Student: The target is a bacterial nitroreductase domain-containing protein: MTHPIVLSEAGAEYLKLPPPQTEGGMPLLTALLQRRSTRHFAARNLDDTLLSSLLWAAFGVNRPGTGLRTAPSTRNWQEIDLYAALRDGLYVLEPADWRLRLVVGADLRAATGLQDYVAEAPLNLVYVSRLSRLDETDKPLRQFYTALDTGHISQNVYLFCAASGLATVARGLLDRRALATAMRLAPDQRVILAQSVGYPA

The starting binder is a nanobody, numbered sequentially along its chain: QVQLQESGGGLVQPGGSLRLSCAASGFTFSDYVMYWVRQAPEKGLEWVSTIYSDGSTTYYKDSVKGRFTVSRDNAKNTLYLQMNSLKPEDAAQYYCARFDYFNDWDLYRGQGTQVTVSS

This is the structural model for those sequences.
Amino acid sequence: MTHPIVLSEAGAEYLKLPPPQTEGGMPLLTALLQRRSTRHFAARNLDDTLLSSLLWAAFGVNRPGTGLRTAPSTRNWQEIDLYAALRDGLYVLEPADWRLRLVVGADLRAATGLQDYVAEAPLNLVYVSRLSRLDETDKPLRQFYTALDTGHISQNVYLFCAASGLATVARGLLDRRALATAMRLAPDQRVILAQSVGYPA
Amino acid sequence: QVQLQESGGGLVQPGGSLRLSCAASGFTFSDYVMYWVRQAPEKGLEWVSTIYSDGSTTYYKDSVKGRFTVSRDNAKNTLYLQMNSLKPEDAAQYYCARFDYFNDWDLYRGQGTQVTVSS
């Protein structure tokens, strides 16, 4: 289930994602009826196409040539970066090249939350705001808008999971400072939310 | 300055009971959702219980449901955790916690109080 790691010319390690599936799926109202938070996960990994399609639901460009995404953001800041904590490492999604860049070569899934099931899920998403992309300097407003922007992305993940027979739960109970250190985040990055994804147990 | 001071830990036999307290100061306690979290040696921080700001709604991790009861007295700025039927797996450093709304929702906790369960 793991992709082979590919080195770039700069020596960075990454996983190339297959093309996402962007056609078909479940009717929207059915997905809304089925959306729920699920906190028990099978050990089974997501296959590559399913992972790619999930990430597209969260971060995809859905209007070709525009750079505009499936989820809105305040003033189109697109300030949220999406990290994937997998069994074999912590990755960040690079949407321009549609690949996962390795950030930490260790299993950080347990570090992404305080709940028992966090380490059981094969995928834990971490939503990270890059504050340098916001043109708002008032801290309470930054926190408000970046939380809203994160919520839009997270709900797309909920709906994709409902449509695909996957389980998911978003989590706000985080030790954000400890997690940011483990993820080697820069001083202008903030952990906003995490979200577990996997097959239902 | 925000302060949380846990107390009431100790050594207890399996099946015994302890009542933990958390004295809060430096903020409007009644505005905050409060949490109990714990950490066993060489393990990560683990959620135990949540109580809403007015005390109306409580949540528990599955393994402590029916044995632990979280409560609060907003007039005394105090959070409680009643722990009954204690098991060896409950042994840990226990912390009360809240989020720091003005510092990126960082989890703020006190120094903790130790619960030891042994025969």

Tutor: Every structure and binding effect we discuss is a computational prediction rather than a measurement.

Student: In the first trial, is the W105D version a better binder than the starting design?

Tutor: No, it's predicted to be poorer. Trp105, in the binder's CDR3 loop, rests against target Gln143, Ala147 and Arg176 and makes a backbone hydrogen bond to that arginine. With aspartate, no reliable binding pose emerges, perhaps because a short, charged side chain cannot replace that packing. Trp105 stays.

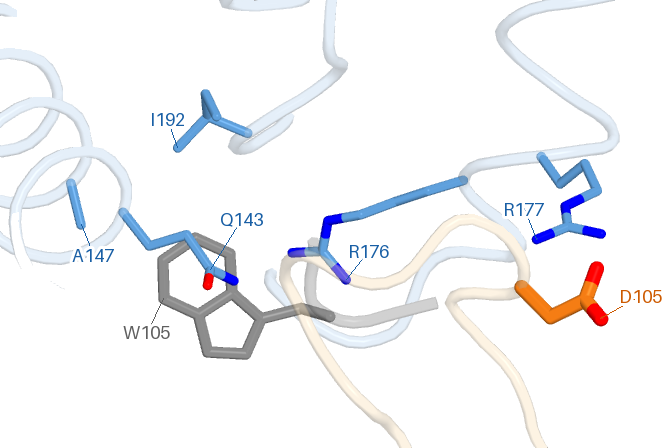
W105D laid onto the starting pose, with the old side chain gray, the new one orange, and target residues including Gln143, Ala147 and Arg176 blue. Throughout, dashed lines are the polar contacts of just the one model drawn; the discussion ignores those that don't recur across predictions.

Student: Is F102E tolerated without loss of affinity?

Tutor: Yes, and predicted affinity even improves. In CDR3, Phe102 only grazes target Lys139 and Gln143, whereas Glu102 makes a backbone hydrogen bond to Lys139. A polar residue may suit this spot better than a poorly buried ring. Although binder Tyr101 and Trp105 lose their contacts with target Gln143, this variant becomes the current lead.

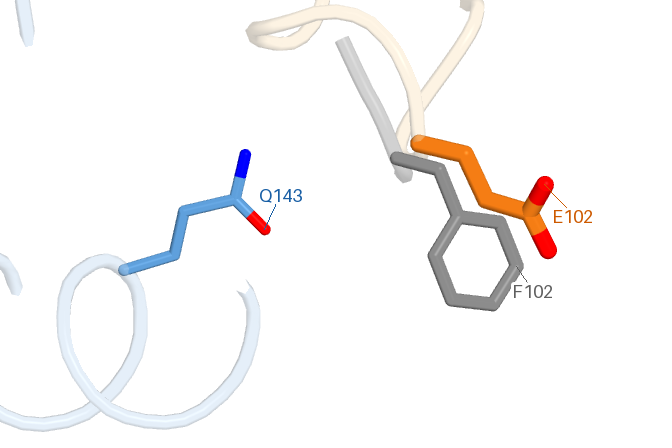
F102E beside target Gln143.

Student: Should the L107K variant bind worse than the current lead?

Tutor: Yes, it's expected to bind far worse. Leu107 in CDR3 lies against target Asp175. Lysine might seem a natural partner for that acid, but the variant cannot be placed with confidence. The position probably needs nonpolar packing more than an opposite charge, and leucine is kept.

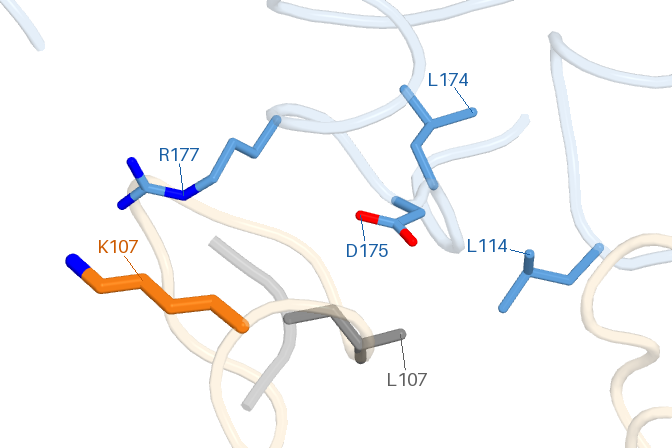
L107K laid onto the earlier design's pose, near target Leu114, Leu174, Asp175 and Arg177.

Student: Is the S56D variant worse at binding?

Tutor: No, the predictions are comparable. At this CDR2 position, neither serine nor aspartate keeps in contact with the target, so the added charge apparently has little to act on. The current lead retains Ser56.

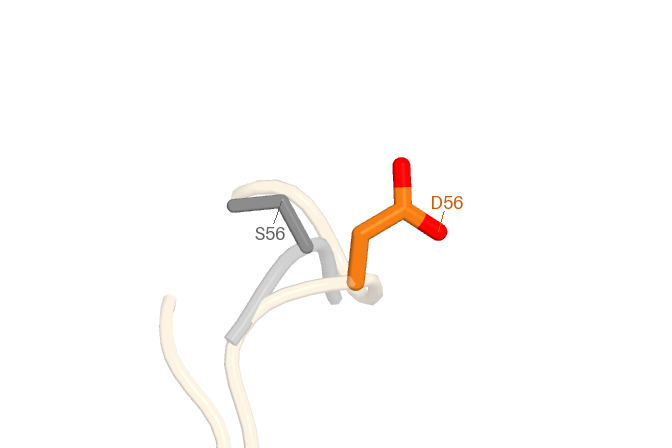
S56D, with no target residue close enough to be drawn.

Student: After D106E, does the binder attach better?

Tutor: No, it's modelled to attach about as before. Either acid at this CDR3 position forms a salt bridge with target Arg177, so the extra length seems easy to accommodate. Binder Trp105 regains its packing against target Gln143 without a clear benefit, and the substitution is not adopted.

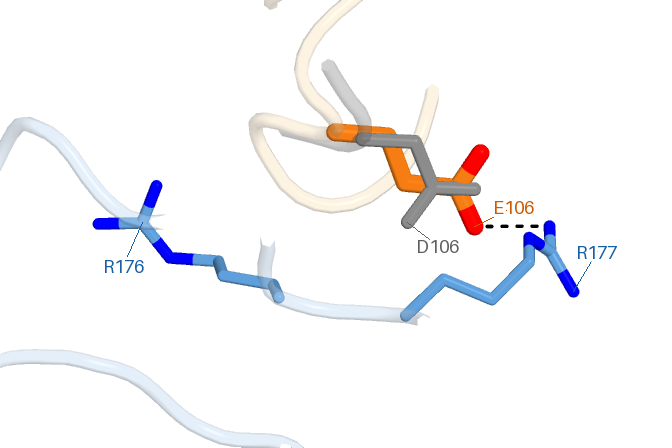
D106E beside target Arg176 and Arg177.

Student: Is the binder improved by D104L together with D106S?

Tutor: It appears not; predicted binding worsens sharply. In CDR3, Asp104 lies against target Arg190 and forms a salt bridge with it, while Asp106 pairs with target Arg177. Without these acids, no dependable pose is found. Losing both charge pairs is a plausible cause, though the trial cannot divide the blame. Both substitutions are dropped.

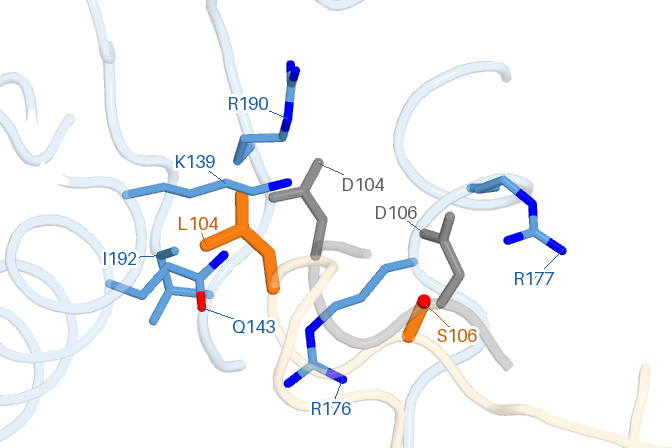
D104L and D106S, with target residues including Arg177 and Arg190.

Student: Is the version with W105E and L107F a better binder than the current lead?

Tutor: No, it's predicted to be much poorer, and is set aside. In the current lead, Trp105 sits against target Arg176 and Leu107 against target Asp175; the variant has no trustworthy pose. An acid at 105 again accompanies a loss, but the bulkier ring at 107 could also contribute.

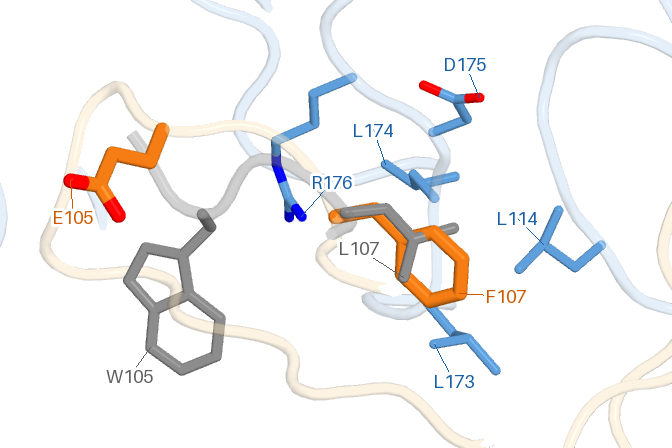
W105E and L107F, with target residues including Leu174, Asp175 and Arg176.

Student: Are F99L and W105L tolerated together without loss of affinity?

Tutor: Yes, computed affinity is essentially unchanged. Phe99 in CDR3 presses on target Leu173, while Leu99 only brushes that residue and its neighbours. Binder Leu105 preserves the packing and backbone hydrogen bond with target Arg176, suggesting that a smaller hydrophobic residue can serve here. Neither substitution is carried forward from this trial.

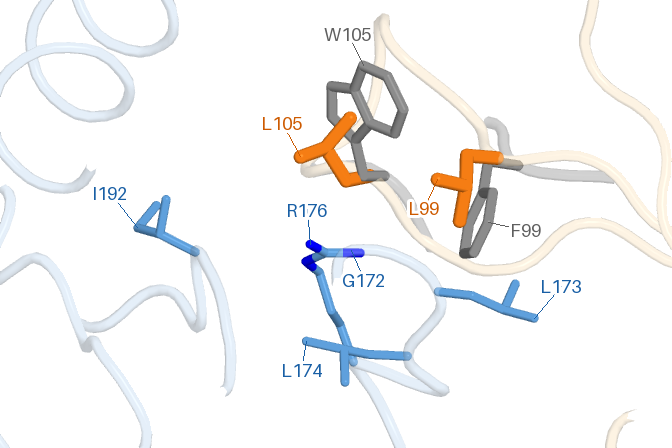
F99L and W105L, with target residues including Leu173 and Arg176.

Student: Should the Y35F variant bind worse?

Tutor: No, it's expected to bind about the same. Either ring at this CDR1 position rests on target Leu173, so the tyrosine hydroxyl looks dispensable. Binder Leu107 also gains contact with that leucine, to no evident advantage. Tyr35 stays.

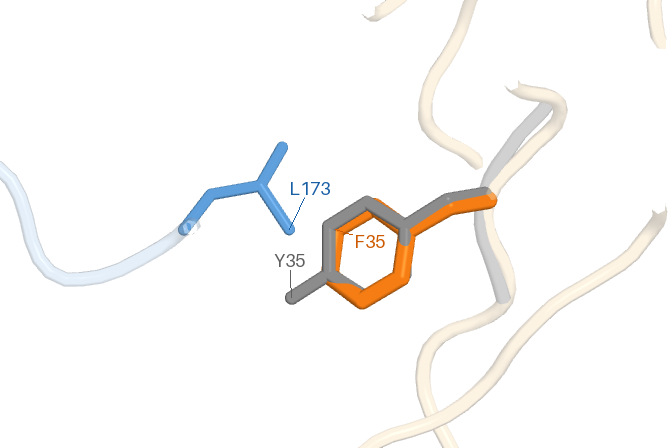
Y35F beside target Leu173.

Student: Is the D104W variant worse at binding than the current lead?

Tutor: No, it's predicted to be far better. Binder position 104 gives up its salt bridge to target Arg190, but tryptophan still lies against that arginine and reaches target Leu131, Lys139, Arg142, Gln143, Thr146 and Ile192. It also makes a backbone hydrogen bond to Gln143. Nearby, binder Tyr101 regains its backbone hydrogen bond to target Gln143, and binder Trp105 settles against target Gln143 and Ile192.

Arginine and lysine have long hydrocarbon stems, so even a positively charged patch can offer a ring plenty of surface. That broad packing probably outweighs the lost charge pair. This becomes the current lead.

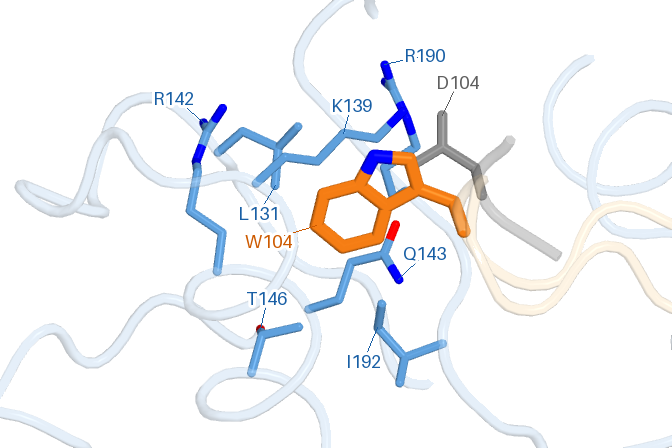
D104W among target Leu131, Lys139, Arg142, Gln143, Thr146, Arg190 and Ile192.

Student: After F99L and D106E together, does the binder attach better?

Tutor: Yes, it's modelled to attach better, and both enter the current lead. Binder Leu99 trades phenylalanine's packing on target Leu173 for glancing contacts with Gly172, Leu173 and Arg176. Binder Glu106 keeps the salt bridge to target Arg177 but loses aspartate's packing there, and binder Asn103 loses a hydrogen bond to target Lys139.

These contacts don't explain the gain. Each substitution appears in a neutral trial before Trp104 is present, so context may matter, and neither can take the credit alone.

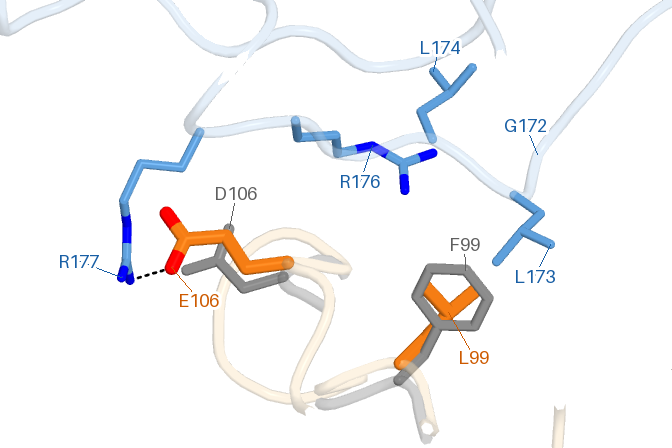
F99L and D106E, with target residues including Gly172, Leu173, Arg176 and Arg177.

Student: Is the binder improved by E106W with L107I?

Tutor: It appears not; predicted binding worsens. Binder Trp106 leans on target Arg177 but cannot form the salt bridge, while Ile107 keeps contact with target Asp175 and adds Leu174. Packing may be a poor exchange for charge at this arginine, although isoleucine's different branching could also matter. Neither is kept.

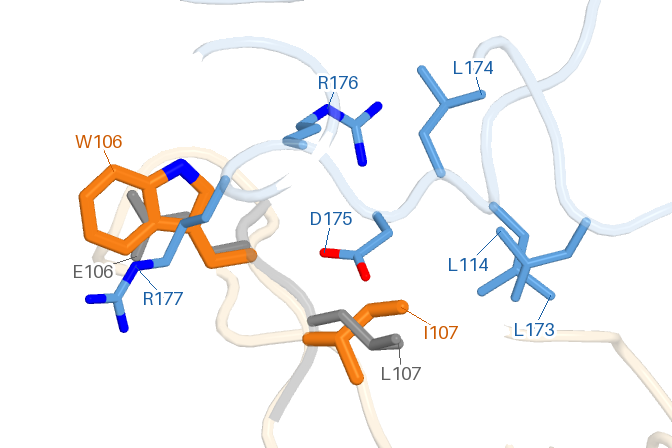
E106W and L107I, with target residues including Leu174, Asp175 and Arg177.

Student: Is the E102L version a better binder?

Tutor: No, the two are predicted to be on par. In the current lead, Glu102 now only skims target Gln143; Leu102 makes a backbone hydrogen bond to target Lys139. Leucine's equal showing suggests that negative charge is unnecessary here, and that the earlier gain may owe more to removing phenylalanine. Glu102 remains.

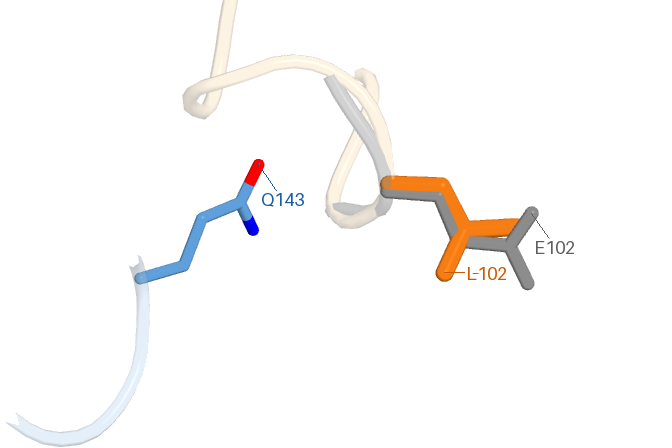
E102L beside target Gln143.

Student: Are L99Y and W104G tolerated without loss of affinity?

Tutor: No, much of the predicted affinity is lost. Binder Leu99 has only light contacts to give up, but Trp104 covers a broad patch including target Leu131, Thr146 and Ile192. The variant yields no convincing pose and is discarded. Glycine removes the ring and adds flexibility, making it the likelier cause, though tyrosine's effect isn't isolated.

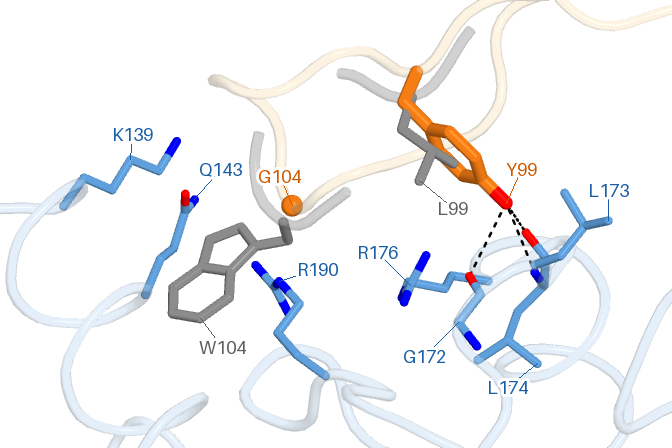
L99Y and W104G, with target residues including Gln143, Leu173 and Arg190.

Student: Should the variant with L99Y and E106F bind worse than the current lead?

Tutor: Yes, it's expected to bind worse. Binder Tyr99 nestles against target Leu173 and Leu174 and hydrogen-bonds to the latter's backbone, and framework Leu45 gains contact with target Asp175. Binder Phe106 lies on target Arg176 and Arg177, but the salt bridge is gone. That loss may outweigh the added contacts, although tyrosine could share the blame. The current lead stands.

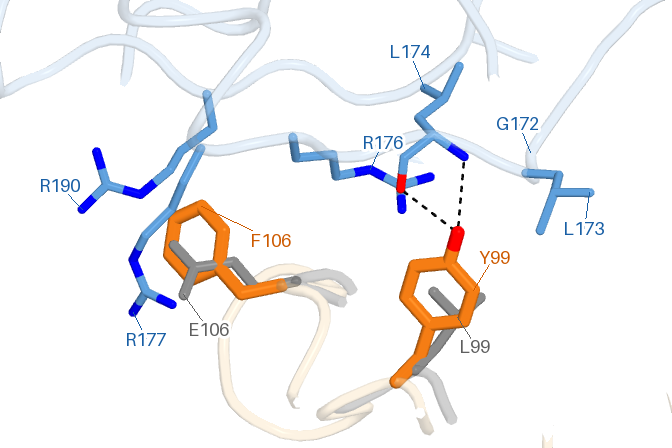
L99Y and E106F, with target residues including Leu173, Leu174, Arg176 and Arg177.

Student: Is the variant with W104G and W105L worse at binding?

Tutor: Yes, far worse in the prediction, so it isn't kept. Binder Gly104 scarcely reaches target Gln143 and Arg176. Leu105 holds on to target Arg176 but loses Gln143, Ala147 and Ile192, and binder Tyr101 loses its backbone hydrogen bond to Gln143. The earlier tolerance of Leu105 points toward glycine as the main cost, but Trp105 has more contacts to lose in this design.

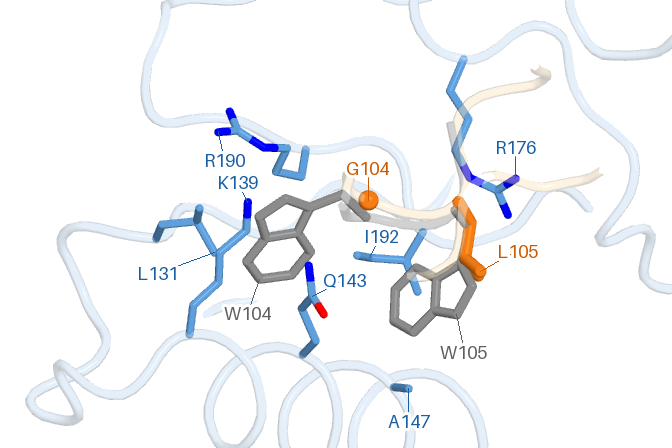
W104G and W105L, with target residues including Gln143, Ala147, Arg176 and Ile192.

Student: Which design is best overall?

Tutor: The one carrying F99L, F102E, D104W and D106E. It has a confidently modelled interface and is predicted to bind far better than the start: QVQLQESGGGLVQPGGSLRLSCAASGFTFSDYVMYWVRQAPEKGLEWVSTIYSDGSTTYYKDSVKGRFTVSRDNAKNTLYLQMNSLKPEDAAQYYCARLDYENWWELYRGQGTQVTVSS

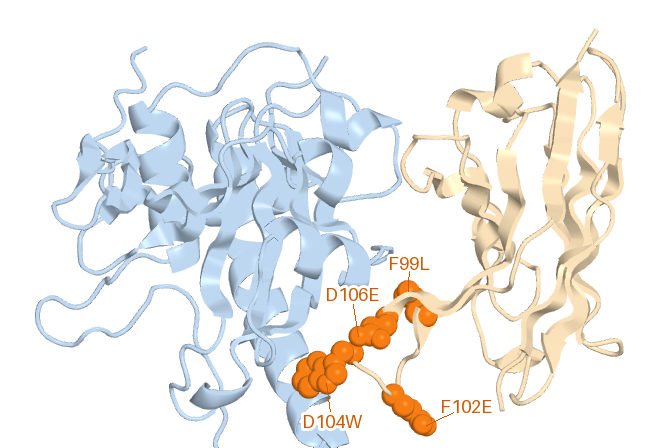
The whole final complex, with the target pale blue, the binder pale orange and the side chains that differ from the start as orange spheres.

Student: What does this target want from a binder?

Tutor: The predictions favor a CDR3 that combines hydrophobic packing with a well-placed acid. Above all, they favor tryptophan at 104, spread across the target patch around Leu131, Gln143, Arg190 and Ile192. Beside it belong a hydrophobic residue at 105 against target Arg176, an acid at 106 for target Arg177, and leucine at 107 against target Asp175.

Outside that loop, tyrosine or phenylalanine at binder position 35 covers target Leu173. Framework Val37, Leu45 and Trp47 gather around target Leu114, and binder Lys61 pairs with target Asp116, though no trial tests those positions. There is some latitude at binder positions 56 and 102, and leucine suffices at 99.

The predictions disfavor an acid at 105 and lysine at 107. On the less direct evidence of paired substitutions, they also disfavor glycine at 104 and trading the acid at 106 for an aromatic ring.